Q: The target is a gammaproteobacterial protein containing the N-terminal domain of the thiol:disulfide interchange protein DsbD.

Target sequence: MLRLSKFSILCILLTWNLASSAPELIAEFKGTGNQTTVEFSVTAPWILDWRINSDYNKMVSFDLDLVDGTTGVLQGNVLRAKALGNGVRMFTTSGKYRFRINASFIRWHLKVQELTNEEAELYKPRRPR

Starting minibinder: MELIKEKETKNGYFWLERNPETGKYTVYFLPNDGEEFYAFVHSGPEEDALEYFDWLVEEYGNQ

Co-folded model of the target and the binder:
């Protein structure tokens, strides 16, 4: 009886790593207006799944930057949007980051998900021929 | 999916599709690296989606 418990614990730990069949949610942020999020850590490939809404459909401006999680140094612009809606962006860079949001009267919802290479291939659109 | 418009740019390739099941429009952008992508979903109508397509091409494609 006691000799089986060590192997059972190891098998349980391994099954946690193997059970992921869908994109792994790393972070989720909701808010309105200007904000800098707390940091999150990602390993490529990963996606941002974003949604923006507002009571105002004109003069909408949404600007999202990726900054270094420790220093706050701008790493790049993630998204500029002029119209309400949603979208996805895939990234191939790993790191520790924060989002910096510049928006007025915009309700935003951001989801960060890590992908396996197999999942990333399924997300990639194919060029029309 | 119905292809509405497409454009090769300095920084990559864009196309605009319509989903006939939902009536929604999507602009895809594939940067030249071939590994990353953007998708921008818009409710329409088609005239607004075409305007958004042109804005995205200018903003990301011809920078």
């Amino acid at each position: 009886m006691l000799r089986l418990s060590k192997f059972s614990i190891l098998c349980i730990l391994l099954t946690w790593n193997l059970a992921s069949s869908a994109p792994e949610l790393i972070a989720e942020f909701k808010g309105t207006g200007n904000q800098t999020t707390v940091e999150f850590s990602v390993t490529a490939p990963w996606i941002l799944d974003w949604r923006i809404n507002s009571d105002y459909n004109k003069m909408v401006s949404f600007d999202l930057d990726l900054v270094d999680g420790t220093t706050g140094v701008l790493q790049g612009n993630v998204l500029r949007a002029k119209a309400l809606g949603n979208g996805v962006r895939m990234f191939t860079t790993s790191g520790k980051y924060r989002f910096r949001i510049n928006a007025s009267f915009i309700r935003w919802h951001l989801k960060v998900q890590e992908l396996t290479n197999e999942e990333a291939e399924l997300y990639k659109p194919r060029r029309p021929r | 999916m119905e292809l509405i418009k497409e454009k090769e740019t300095k920084n990559g390739y864009f196309w605009l599709e319509r989903n006939p099941e939902t009536g929604k429009y999507t602009v895809y952008f594939l940067p030249n690296d071939g590994e990353e992508f953007y998708a921008f979903v818009h409710s329409g109508p088609e005239e607004d989606a075409l305007e958004y397509f042109d804005w995205l091409v200018e903003e990301y494609g011809n920078q």

A: Every structure and outcome here is a computed prediction, not a measurement.

Q: How does the binder fare with Ala39→Lys/Val41→Thr/Tyr52→Phe?

A: It scores above the start and becomes the parent sequence. Binder strand positions 39 and 41 keep their backbone hydrogen bonds to target Val88 and Asn86. On the binder's helix, residue 52 sheds its hydroxyl and shifts from target Ala83 to Leu79, a plausible hydrophobic match. No single swap can be credited.

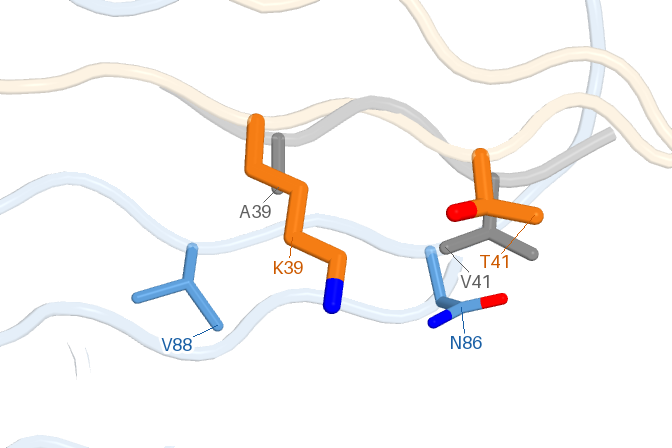
Ala39→Lys and Val41→Thr beside target Asn86 and Val88, with old side chains gray, new ones orange and target residues blue. Throughout, dashed lines are the polar contacts of just the one model drawn; a bond that most other predictions lack is treated as absent in the text.

Q: What about Phe40→Pro, in the same strand?

A: That scores far below the parent sequence. Phenylalanine lies against target Trp50, Leu79, Ala81 and Leu84 through Asn86, whereas proline reaches only Trp50. Binder Ser43 also loses its backbone bond to target Leu84. Proline probably both empties a hydrophobic site and distorts the strand.

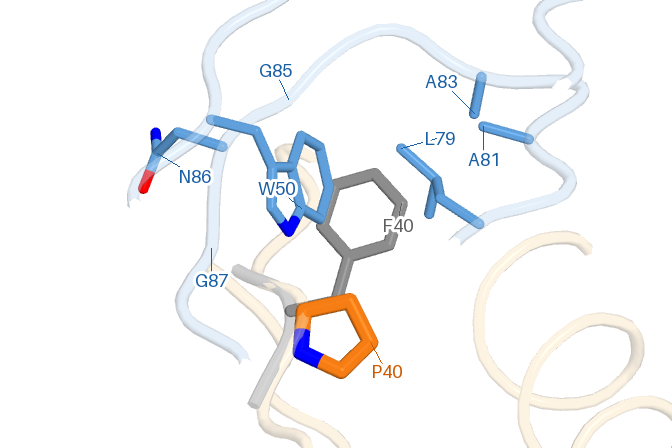
Phe40→Pro among target Trp50, Leu79, Ala81 and Asn86.

Q: And Thr41→Leu?

A: It also scores far below. The backbone bond to target Asn86 survives, so the contacts explain little. Threonine branches at its beta carbon, which favors strands, and leucine may support this one less well.

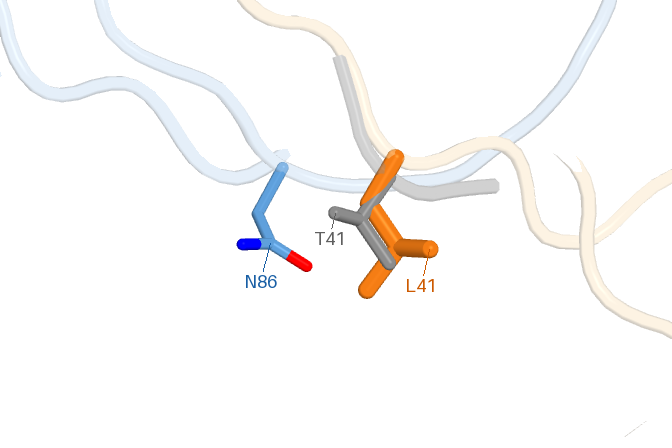
Thr41→Leu beside target Asn86.

Q: What does Glu36→Tyr do?

A: The design scores about level with the parent sequence, which stays. In this binder loop, glutamate forms a salt bridge with target Arg89 and hydrogen bonds with Thr92. Tyrosine retains only contact with target Met90, suggesting those polar links are dispensable here.

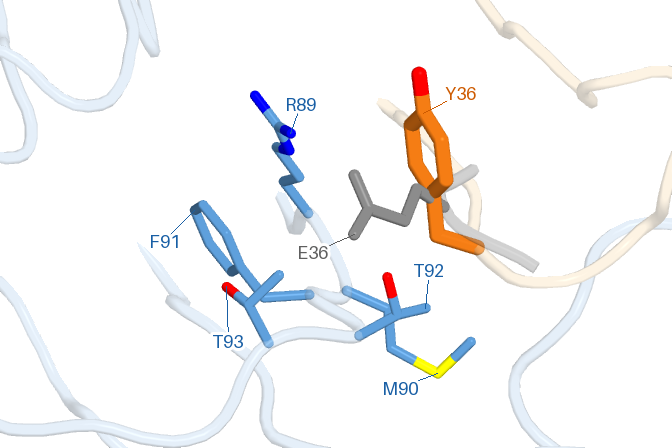
Glu36→Tyr near target Arg89, Met90 and Thr92.

Q: And Glu51→Ala, on the helix?

A: There is no appreciable change, and the swap is dropped. Glutamate only grazes target Lys82 and alanine makes no lasting contact, so little seems at stake.

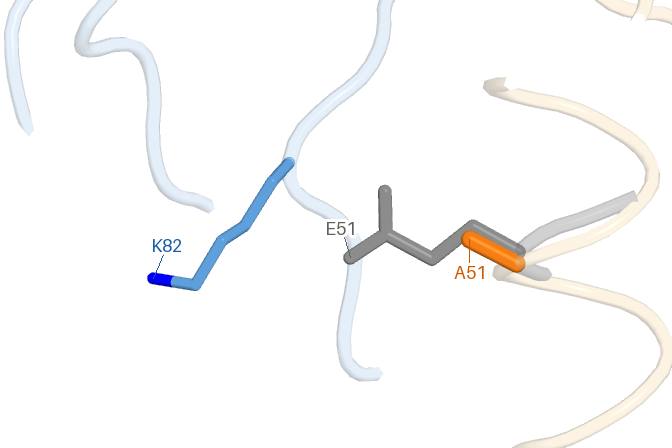
Glu51→Ala near target Lys82.

Q: How does Phe37→Ala/His42→Thr/Ser43→Asn/Trp55→Glu turn out?

A: This round scores below the parent sequence. Binder Ala37 keeps its backbone bond to target Met90 but loses the ring's packing against Met90, Tyr123 and Lys124. Binder Glu55 gives up target Leu79 and hardly reaches Arg80, despite their opposite charges. Binder Thr42 gains a hydrogen bond to target Leu84 as position 43 loses one. Reduced hydrophobic contact may be responsible, but the swaps cannot be separated.

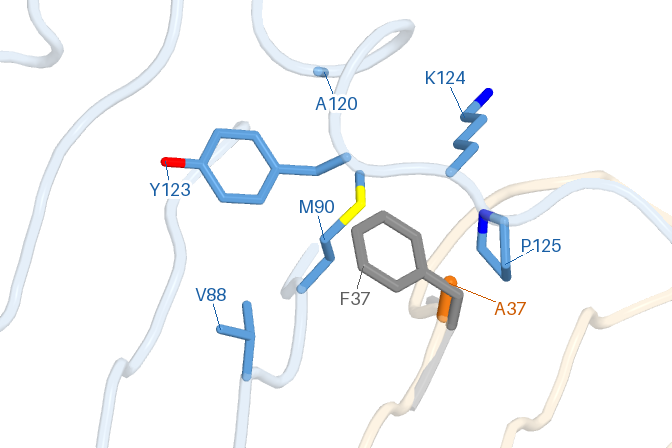
Phe37→Ala among target Met90, Tyr123, Lys124 and Pro125.

Q: What comes of Tyr13→Asp/Glu17→Lys/Trp55→Tyr?

A: It lands far below the parent sequence. Binder Tyr13 rests on target Arg127 and Pro128; aspartate replaces that packing with a salt bridge to Arg127, while binder Glu8 loses its own. Binder Tyr55 keeps target Arg80 but not Leu79, and position 17 stays peripheral. A charge pair may be poor compensation for aromatic surface.

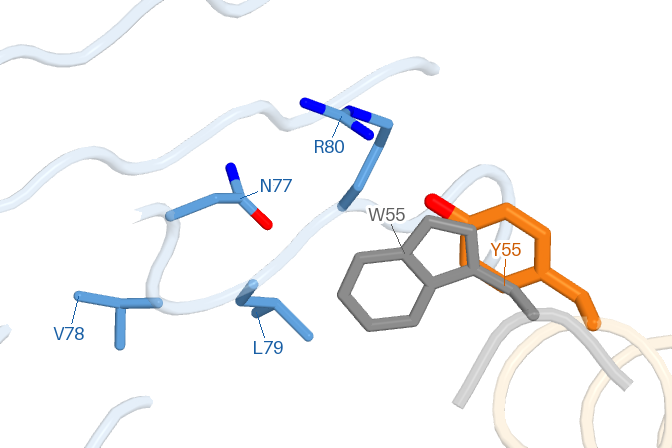
Trp55→Tyr beside target Leu79 and Arg80.

Q: And Leu3→Phe/Glu35→Trp/Phe40→Gln?

A: The combination scores far below. Binder Phe3 adds contact with target Arg129, and binder Trp35 with target Met90 and Lys124. Yet the polar glutamine at 40 holds only target Trp50, as proline does, which points to the missing ring as the likely cost.

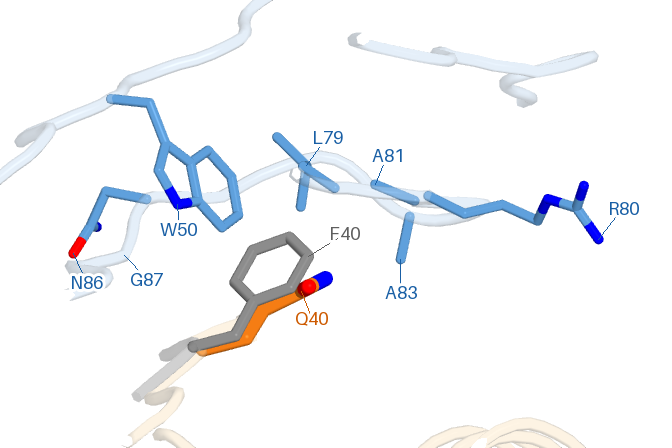
Phe40→Gln among target Trp50, Leu79 and Ala81.

Q: What happens with Leu3→Phe/Lys39→Val/Trp55→Phe?

A: That scores below the parent sequence. Binder position 3 still meets target Pro128, and position 39 keeps its backbone bond to target Val88. The smaller ring at 55 loses target Leu79 and only brushes Arg80, though these changes single out no cause.

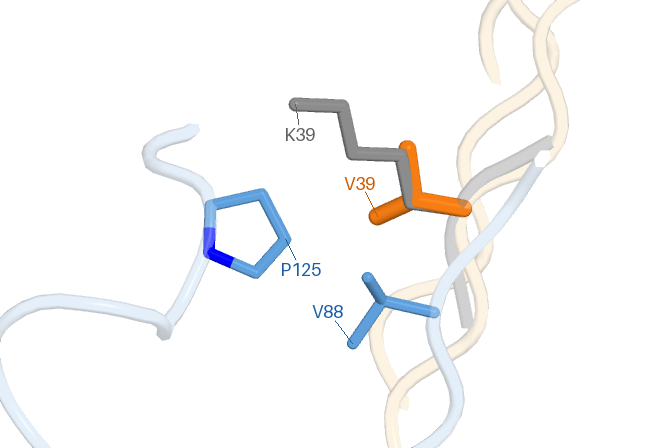
Lys39→Val near target Val88 and Pro125.

Q: What about Phe52→Thr alone?

A: It scores about the same, so phenylalanine stays. Threonine loses target Leu79 and finds no steady partner, while binder Glu35 gains a salt bridge to target Lys124. The ring at 52 appears nonessential.

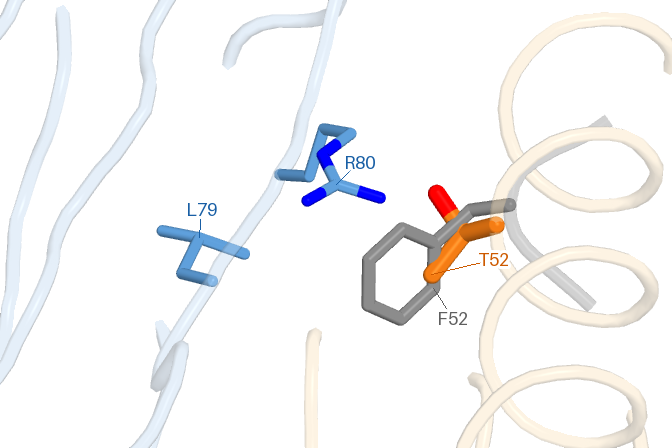
Phe52→Thr near target Leu79 and Arg80.

Q: And Phe37→Met?

A: This scores above the parent sequence and is carried forward. Methionine keeps the backbone bond to target Met90 and the packing with Met90, Tyr123 and Pro125, trading Lys124 for Val88. Binder Lys39 also settles against target Val88, and binder Glu59 hydrogen bonds to target Asn77. A flexible hydrophobic chain may fit well between the target's strand and its C-terminal stretch.

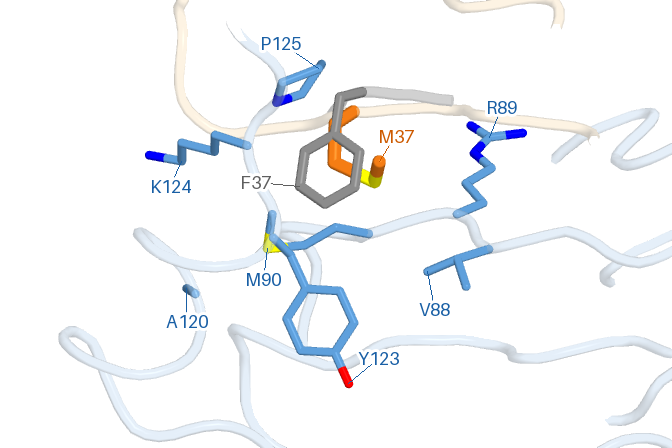
Phe37→Met among target Val88, Met90, Tyr123 and Pro125.

Q: How does Leu30→Glu/Met37→Phe/Trp55→Phe compare?

A: It falls far below the new parent sequence. Binder Glu30 gains a salt bridge to target Arg127, and the ring at 37 regains target Lys124. However, position 55 loses target Leu79, and binder Ser43 its backbone bond to target Leu84. A charge at strand position 30 may disturb nearby packing, but it is not tested alone.

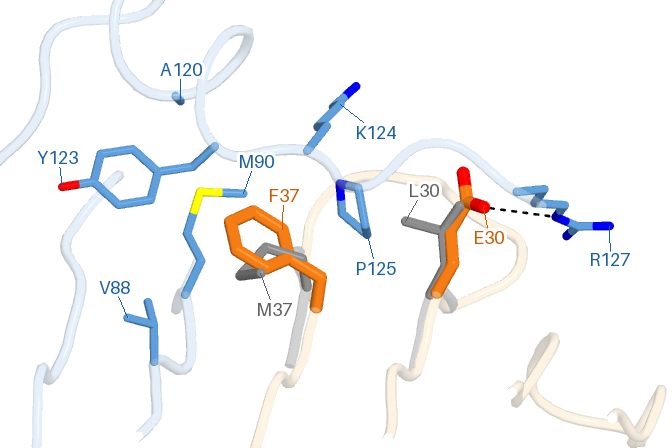
Met37→Phe and Leu30→Glu near target Met90, Pro125 and Arg127.

Q: And Phe29→Tyr/Met37→Phe/His42→Gln?

A: Again the score is far below. Binder position 29 has no steady target contact either way, and 42 remains marginal. Binder Phe37 adds target Lys124, but binder Phe40 loses target Ala81 and Leu84, so the harm may come indirectly through a shifted strand.

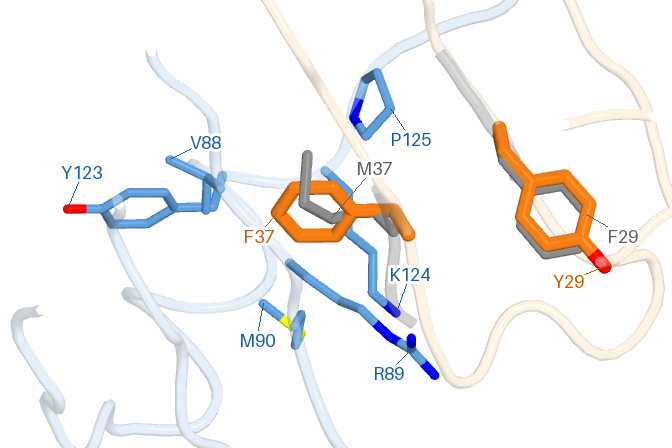
Met37→Phe and Phe29→Tyr with target Val88, Met90 and Tyr123.

Q: What does Thr41→Gln give?

A: A score far below the parent sequence. The backbone bond to target Asn86 persists, while binder Lys39 and Phe40 lose packing with target Val88 and Leu84, respectively. Polar glutamine and nonpolar leucine both do poorly here, suggesting that threonine's compact, branched shape matters more than polarity.

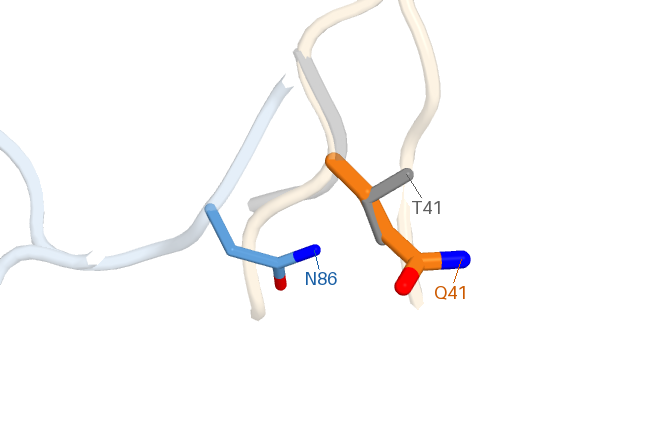
Thr41→Gln beside target Asn86.

Q: What about Pro31→Leu/Asn32→Asp/Met37→Phe/Trp55→Phe?

A: This round scores far below. Binder position 37 trades target Val88 for Lys124, and 55 loses target Leu79. Positions 31 and 32 have no lasting target contact before or after, but nearby binder Gly34 loses its backbone bond to target Lys124. Removing the proline might reshape that loop.

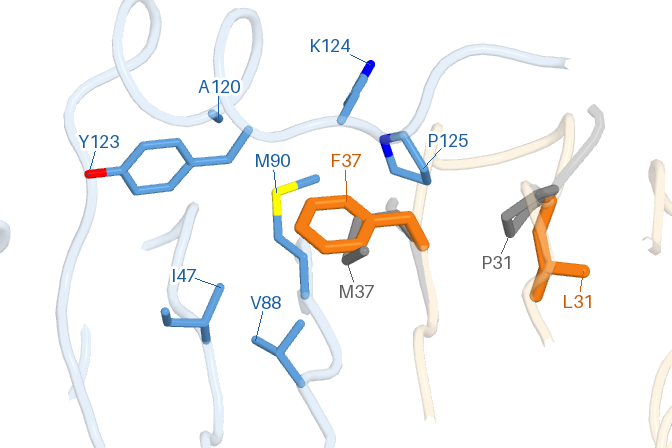
Met37→Phe and Pro31→Leu with target Met90, Tyr123 and Lys124.

Q: And Met37→Phe/Tyr38→Trp/Ser43→Thr/Trp55→Phe?

A: It scores above the parent sequence and replaces it. Binder Trp38 lies against target Arg89, giving up tyrosine's contact with Trp50 and hydrogen bond to Val78. Binder Thr43 lets go of target Leu84, while Phe37 again trades target Val88 for Lys124 and Phe55 meets target Arg80 and Lys82. Binder Glu36 regains its salt bridge to target Arg89, and binder Phe40 reaches target Ile52.

The swaps at 37 and 55 also occur in losing rounds, so context matters. Tryptophan's broad ring suits an arginine neighbor, but its contribution is not isolated.

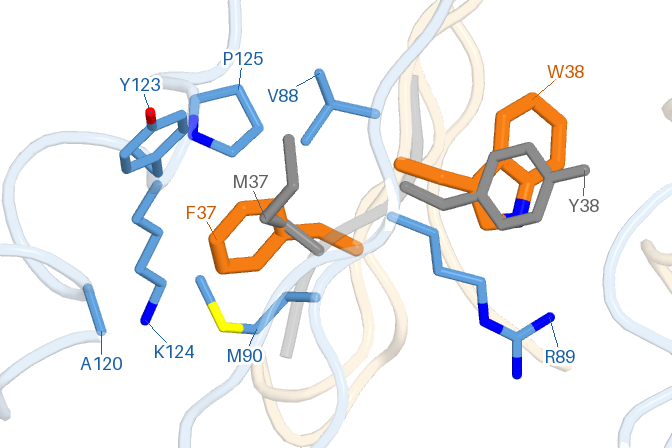
Met37→Phe and Tyr38→Trp near target Arg89, Met90 and Pro125.

Q: How does Glu6→Leu/Glu8→Asn/Phe37→Leu/Phe52→Tyr do?

A: It scores far below that parent sequence. Binder position 8 loses its salt bridge to target Arg127, and 6 its faint touch on target Pro128. Binder Leu37 keeps the backbone bond to target Met90 without packing against it, and binder Glu36 detaches from target Thr92. These losses apparently outweigh a new hydrogen bond from binder Tyr52 to the backbone of target Arg80.

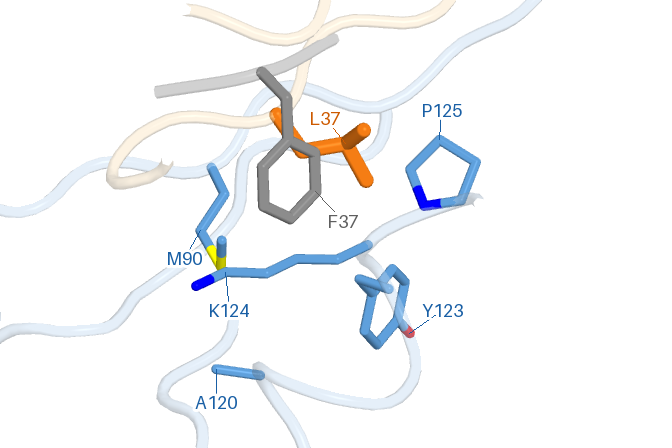
Phe37→Leu among target Met90, Tyr123 and Pro125.

Q: And Leu3→Val/Trp15→Phe/Leu30→Ile/Glu59→Asp?

A: Together they score far below. Binder Trp15 spans target Pro125 through Pro128, whereas phenylalanine reaches only Pro128. Binder Val3 keeps target Pro128, Ile30 adds target Pro125, and Asp59 preserves the salt bridge to target Arg80. The smaller ring at 15 is the likeliest cause, though unproven.

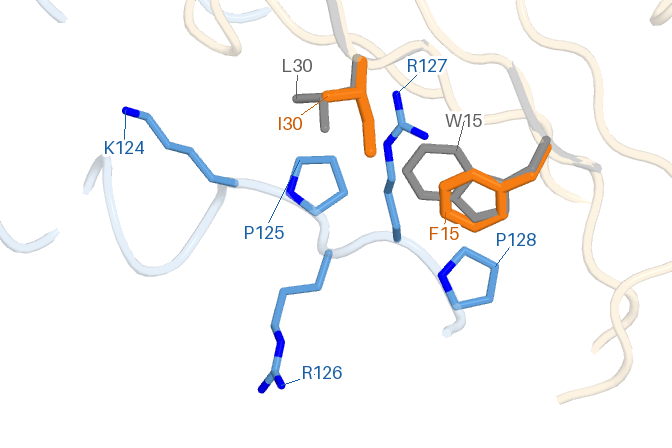
Trp15→Phe and Leu30→Ile along target Lys124 through Pro128.

Q: What about Glu35→Asp/Phe37→Ala/Phe40→Tyr/Phe52→Ile?

A: The score is roughly unchanged, and the parent sequence stands. Binder Tyr40 keeps a ring against target Trp50, Leu79 and Ala81 and hydrogen bonds to the backbone of Ala83 and Leu84. That may offset the reduced packing of binder Ala37, left with target Pro125, and binder Ile52, left with target Ala83. Position 35 still touches target Thr92.

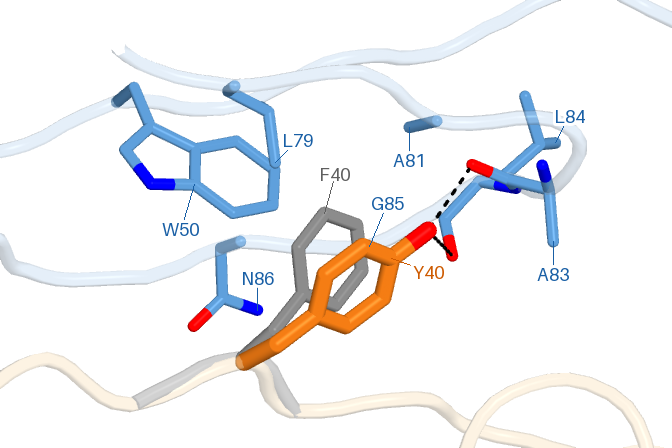
Phe40→Tyr among target Trp50, Leu79, Ala83 and Leu84.

Q: Which design is best overall?

A: The one carrying Tyr38→Trp/Ala39→Lys/Val41→Thr/Ser43→Thr/Tyr52→Phe/Trp55→Phe, with Phe37 restored. It scores far above the start, and its interface is confidently predicted.

Final sequence: MELIKEKETKNGYFWLERNPETGKYTVYFLPNDGEEFWKFTHTGPEEDALEFFDFLVEEYGNQ

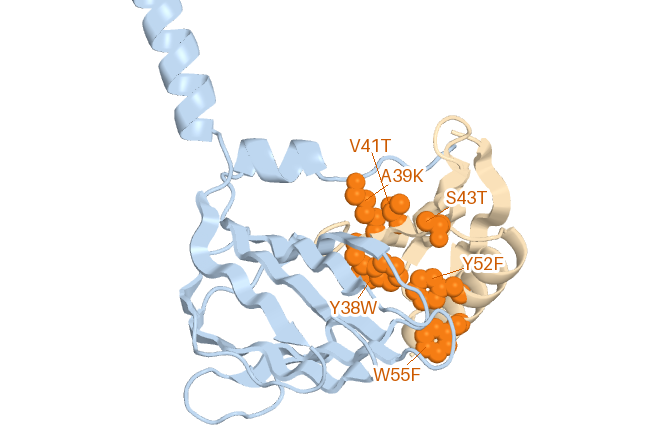
The final complex, with the target pale blue, the binder pale orange and side chains that differ from the start as orange spheres.

Q: What does this target want from a binder?

A: The predictions favor backbone pairing of binder positions 37, 39 and 41 with target Met90, Val88 and Asn86. Along that stretch, they favor an aromatic ring at 40 against target Trp50, Leu79 and Ala81, and compact, beta-branched threonine at 41. Methionine or phenylalanine suits 37, with methionine ahead in the only direct comparison.

Less certainly, since the evidence comes from combined swaps, they favor binder Tyr13 and Trp15 against the target's Pro125 to Pro128 loop, binder Glu8 paired with target Arg127, and aromatics at 38 and 55 beside target Arg89 and Arg80. Binder positions 36, 51 and 52 tolerate the single swaps tried.

The predictions disfavor losing the ring at 40 or placing leucine or glutamine at 41, and designs that put acidic residues at 13 or 30 score poorly despite their new salt bridges.